Mutational analysis of a minibinder against a TRAPP subunit

The surface covered by the binder consisted of a helical stretch bearing exposed phenylalanines, the loop leading into it, and the end of a neighboring strand. It belonged to a Komagataella subunit of the transport protein particle (TRAPP) complex, and the 65-residue binder met it with two helices.

Target sequence: MSLYLALIGTRDNPLYEMEIKMDPIRDFCPFIVHSALDIIEDLQWKTNQLYFKNIDNYDNYSISGYVTPGNIKFMILYQNLRSDEAIRQFFGELNDLYVKTLLSPFYTINEAIRSKAFDQKVRMLSRKYFNL

Starting binder sequence: SPVKSPEVQELDAIVAELMDKAKRSYLAARKAKRKKENTEALTAETPEYIEQIYETKQIIEAIEQ

The binder's first helix lay across target F28 and F31, while its second ran past target Y58 toward the loop containing P24. All structures were predicted and all binding outcomes were computed from them, not measured. Each variant carried one binder mutation, made in the best design so far and compared with it.

1. M19Q replaced a methionine in the first helix that rested against target D27 and F28. The binder bearing it was predicted to underperform the starting design. No reliable bound arrangement emerged. Glutamine has roughly methionine's reach, but its polar amide was probably a poor substitute for a thioether beside an aromatic ring.

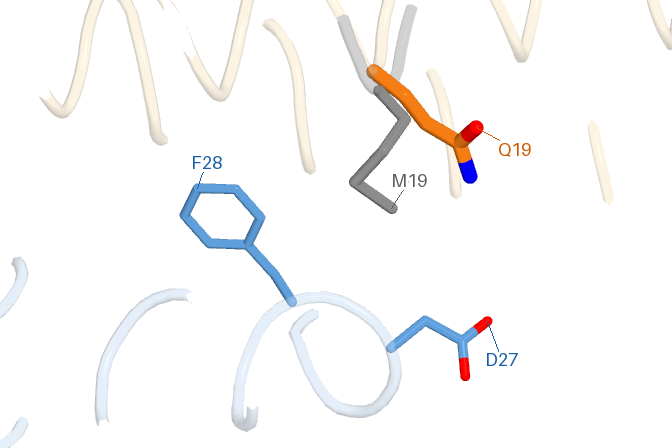
M19Q is shown beside target D27 and F28, with the old side chain in gray, the new one in orange and target residues in blue. Each close-up shows one of several predicted models, with close polar atoms joined by dashes; the text goes by what most predictions agree on, which may be fewer bonds.

2. Y26F removed the hydroxyl from a first-helix tyrosine that contacted target F28, F31, I32 and Y58. The predicted verdict on binding was strongly unfavorable, and the binder could not be placed with confidence. The hydroxyl had no identified hydrogen bond to the target, so the contacts did not explain why it mattered so much.

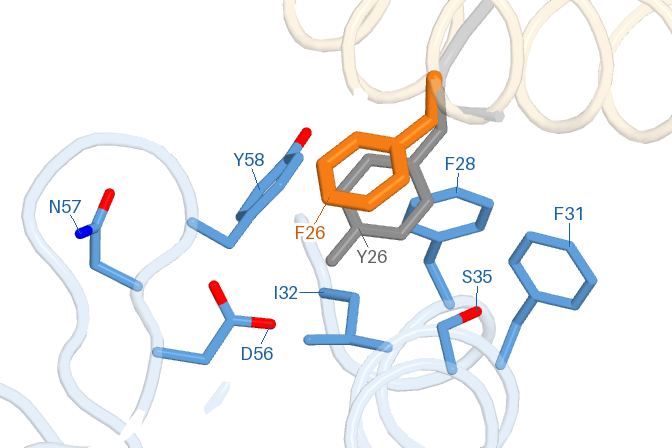
Y26F is overlaid on the earlier design's pose, among target residues including F28, F31, I32 and Y58.

3. M19Y put an aromatic ring where methionine had touched target D27 and F28. With it present, the binder's hold was expected to loosen. The tyrosine kept contact with F28 and hydrogen-bonded to the D27 backbone; elsewhere, binder Y26 reached target S35 and binder K33 paired with target D56. These additions did not account for the decline, although a rigid ring may have fitted less well than a flexible chain.

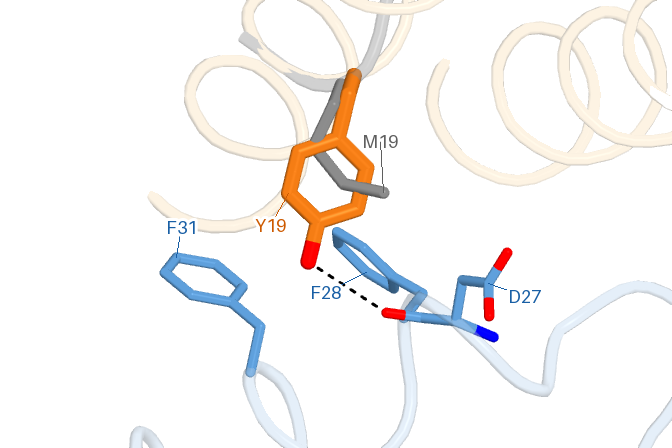
M19Y is shown with target D27, F28 and F31.

4. E51M changed a second-helix glutamate that only grazed target P24. This binder was predicted to outperform the starting sequence and became the best design so far. The methionine settled against P24, and binder I50 gained contact with target Y58. Proline's ring offers a nonpolar surface, which probably suited methionine better than a carboxylate that prefers to remain in water.

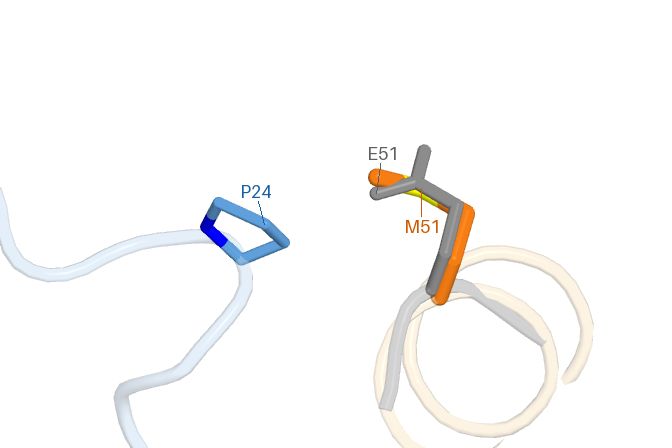
E51M is shown next to target P24.

5. Y54R, made in the E51M design, replaced a second-helix tyrosine lying against target D23 and P24. The computed verdict was heavily against it. Arginine barely reached P24 and formed no salt bridge with D23, while binder I50 lost target Y58 and binder M51 lost P24. The tyrosine ring had apparently supported the seating of this helix, which a potentially complementary charge could not do.

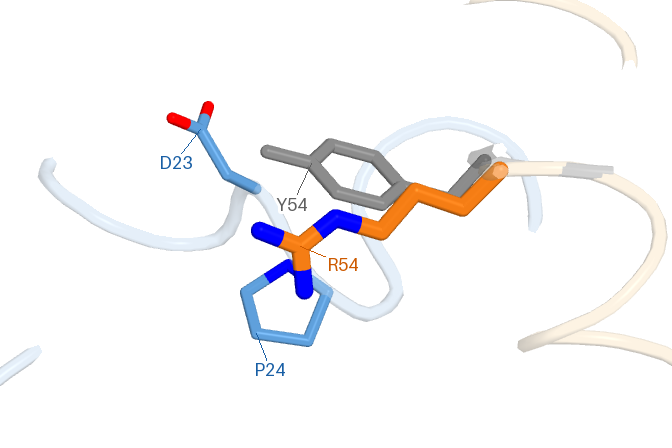
Y54R is shown with target D23 and P24.

6. L27R introduced a charge in the first helix, where leucine had leaned on target F31. The modelled hold loosened sharply, and the prediction gave no dependable complex. Arginine can interact with aromatic rings, but here the cost of pulling its charge out of water likely exceeded any such benefit.

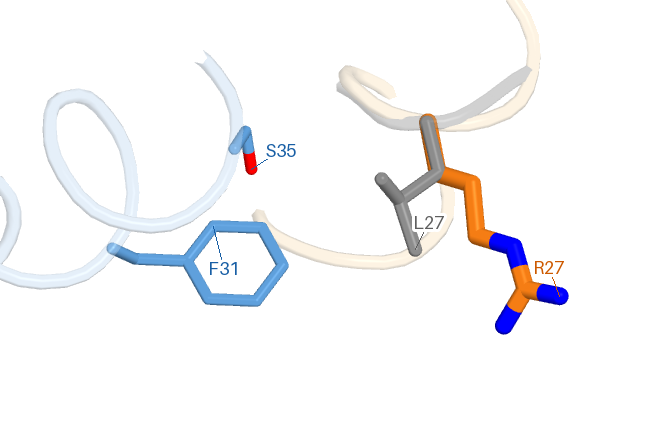
L27R is superimposed on the earlier design's pose, near target F31 and S35.

7. M19L exchanged the methionine contacting target D27 and F28 for another nonpolar residue. The variant was predicted to bind less well than the best design so far. Leucine retained F28 but lost D27. Hydrophobicity alone thus seemed insufficient, perhaps because the shorter, branched side chain could not span both residues.

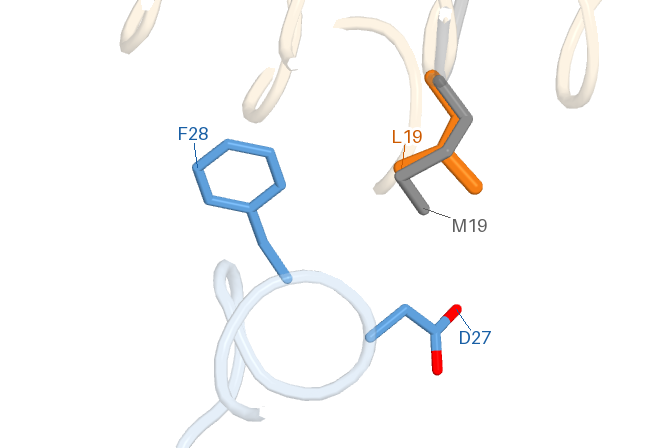
M19L is shown alongside target D27 and F28.

8. M19R placed a long, positive side chain at the same site, where methionine met target D27 and F28. For predicted binding, the result was very unfavorable. Despite the nearby aspartate, arginine made no lasting contact with the target. It probably favored solvent, giving up methionine's packing without gaining an ion pair.

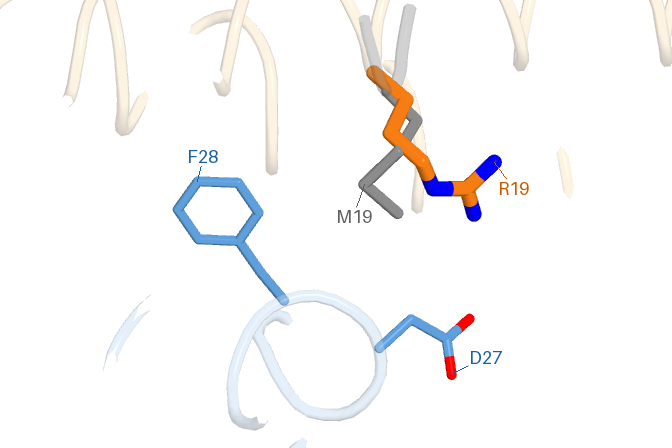
M19R is shown near target D27 and F28.

9. L27I swapped the leucine against target F31 for its isomer. The binder's grip was expected to stay about the same, and leucine was retained. Isoleucine also contacted F31. Together with L27R, this suggested that the site needed nonpolar character but tolerated a shift in branching.

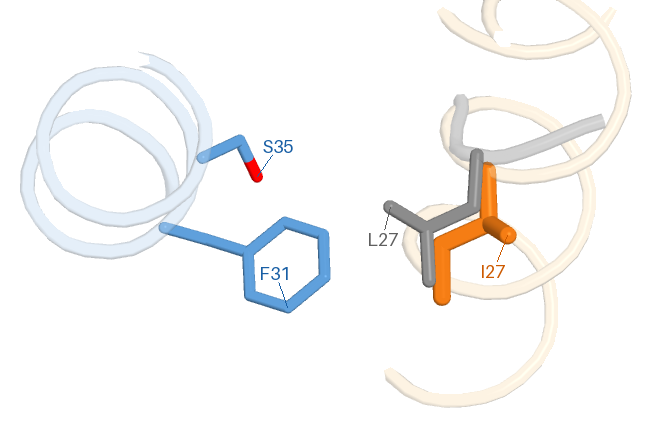
L27I is shown with target F31 and S35.

10. R30Y replaced a first-helix arginine that lay against target S35, hydrogen-bonded to its backbone and formed a salt bridge with target D56. The variant was predicted to fall far short of the best design so far. Its position on the target was uncertain. Tyrosine cannot form a salt bridge, and its rigid ring probably could not reproduce arginine's reach to both partners.

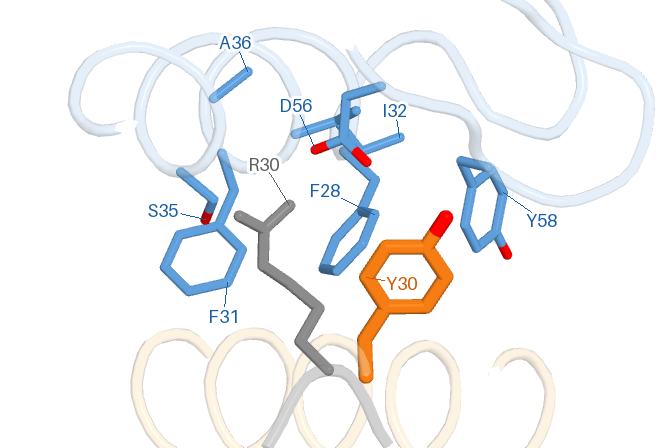
R30Y is laid over the earlier design's pose, with target residues including S35, A36 and D56.

11. I50D put a carboxylate in place of a second-helix isoleucine nestled among target I25, F28 and Y58. The computed assessment was strongly negative, with no trustworthy binding geometry. The likely cause was the loss of nonpolar packing, compounded by the cost of burying a charge with no partner.

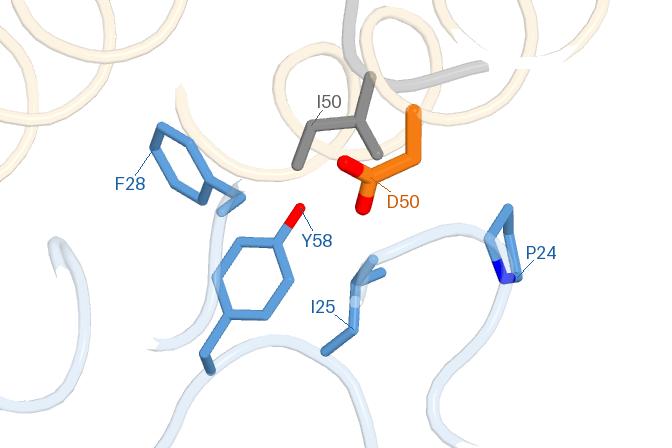
I50D is overlaid on the earlier design's pose, near target P24, I25, F28 and Y58.

12. M19N substituted a short amide for the methionine touching target D27 and F28. With asparagine there, the predicted hold weakened. The side chain only brushed F28, and binder I50 lost its contact with target Y58. Asparagine appeared both too short and too polar to cover the surface that methionine had covered.

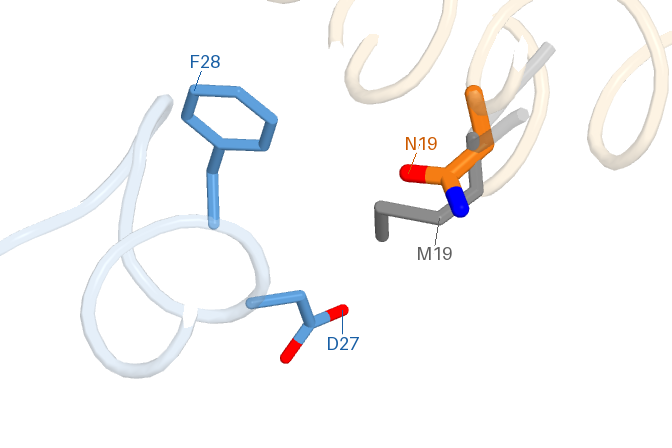
M19N is shown beside target D27 and F28.

13. A22V enlarged a first-helix alanine that sat against target F28. This binder was predicted to perform far worse than the best design so far, and no convincing complex was obtained. Alanine probably allowed the helix to approach the ring closely, leaving no room for two extra methyl groups. Valine's lower helix propensity may also have contributed.

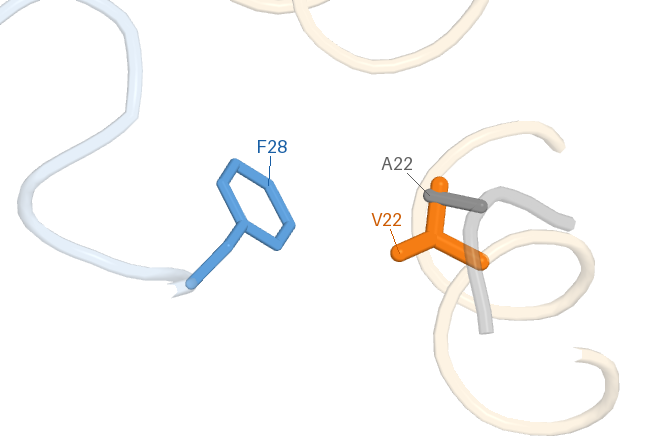
A22V is superimposed on the earlier design's pose, next to target F28.

14. K23Y replaced a first-helix lysine that lay along target F31. The predicted effect on binding was unfavorable. Tyrosine still contacted F31, but binder M19 lost target D27. The bulkier ring may have disturbed the packing one helical turn away, whereas lysine's slender chain could meet F31 and leave its charge in water.

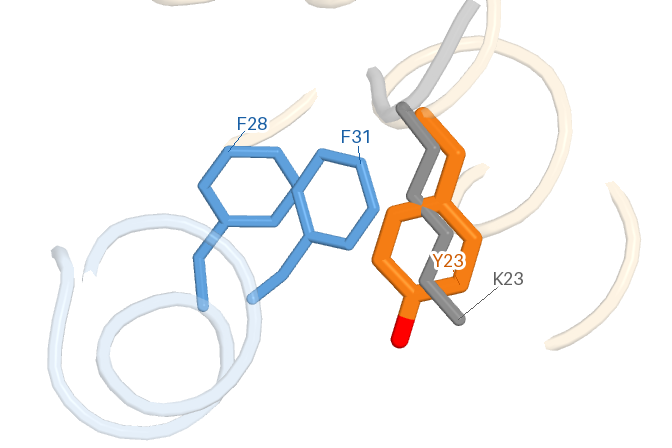
K23Y is shown with target F28 and F31.

15. M19I brought a β-branched residue to the site where methionine contacted target D27 and F28. The binder was expected to hold less tightly. Isoleucine had no consistent contact with the target, presumably because its bulk stayed near the backbone. As with leucine, nonpolar character did not seem to make up for reduced reach.

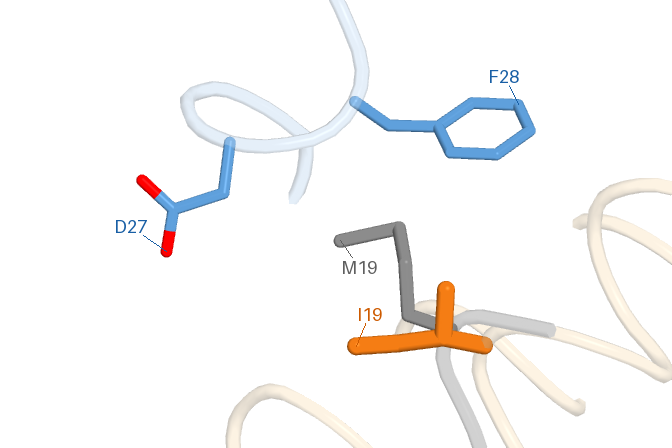
M19I is shown near target D27 and F28.

16. P47N replaced a second-helix proline that made only glancing contact with target Y58. The binder bearing it was predicted to outperform the E51M design by a wide margin and became the best design so far. Asparagine hydrogen-bonded to target Y58 and D59. Its amide probably suited this polar edge, where proline could donate no hydrogen bond, and removing proline may also have relaxed the helix.

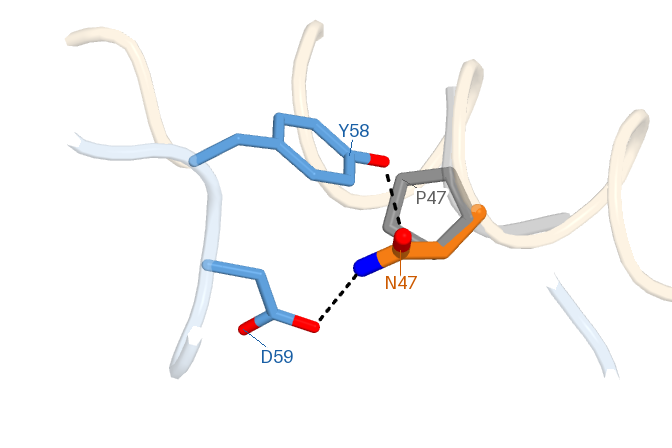
P47N is shown with target Y58 and D59.

17. A29Y, made in the P47N/E51M design, enlarged a first-helix alanine that had no persistent target contact. The computed verdict was favorable, and this variant became the best design so far. Tyrosine lay against target Y58 and hydrogen-bonded to the backbone of target N57, although binder T46 lost target F28. The larger side chain apparently bridged a gap that alanine had left open.

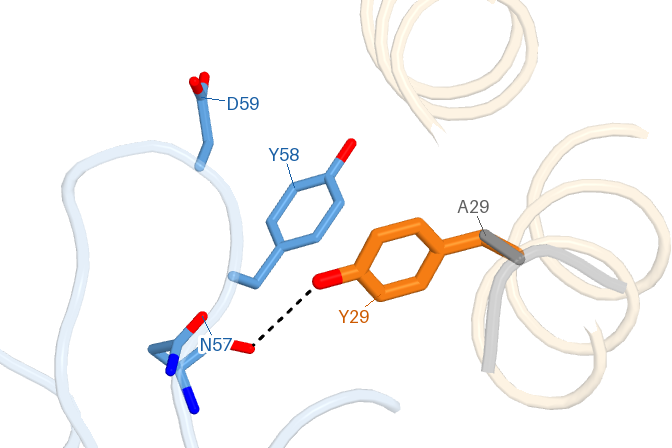
A29Y is shown beside target N57, Y58 and D59.

18. Y29L replaced that new tyrosine, with its contacts to target N57 and Y58, by leucine. The predicted hold was essentially unchanged, so tyrosine was kept. Leucine contacted Y58 but lacked the N57 hydrogen bond. Around target Y58, binder N47 gained a backbone hydrogen bond and binder I50 gained packing, while binder T43 lost its packing. Covering Y58 therefore seemed more important than bonding to N57, though these adjustments may have compensated.

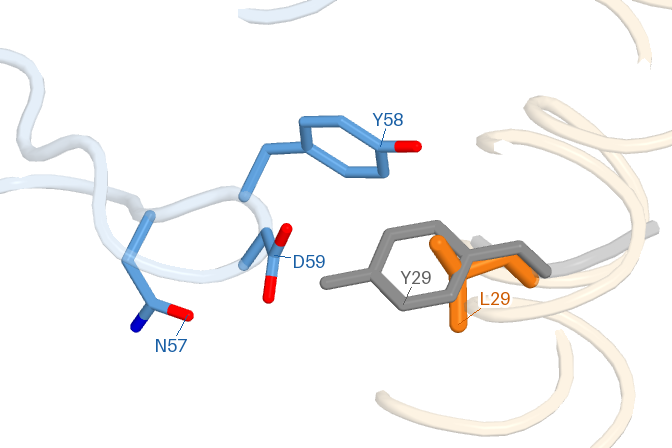
Y29L is shown with target N57, Y58 and D59.

The best design overall was A29Y/P47N/E51M. It was predicted to bind far better than the starting design, with a confidently modelled interface.

Final binder sequence: SPVKSPEVQELDAIVAELMDKAKRSYLAYRKAKRKKENTEALTAETNEYIMQIYETKQIIEAIEQ

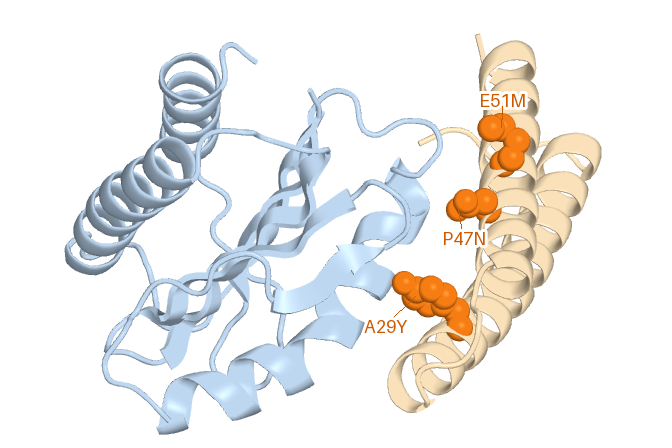
The final complex is shown with the target in pale blue, the binder in pale orange and the side chains that differ from the start as orange spheres.

The predictions favored a closely fitted, largely nonpolar center over target F28 and F31. On the binder, this meant tyrosine at 26, a small alanine at 22, isoleucine at 50, and leucine or isoleucine at 27. Methionine surpassed every replacement tried at 19, and lysine was preferred to tyrosine at 23. Beside target P24, the models favored methionine at binder position 51 and tyrosine at 54.

Toward the target's strand, they favored binder R30, which engaged target S35, D38 and D56 in the final model, and binder N47, which hydrogen-bonded to target Y58 and D59. Tyrosine or leucine at binder position 29 covered Y58. Salt bridges from binder K33, K57 and E61 to target D56, D27 and R26, respectively, completed the rim but were not tested by mutation.

The changes to avoid, according to these predictions, were arginine at binder positions 19, 27 and 54, aspartate at 50, added bulk at 22, and loss of the Y26 hydroxyl or the R30 side chain. All the predicted gains came from positions that had made little or no contact, where a new side chain could reach target P24, Y58 or D59 while leaving the center largely intact.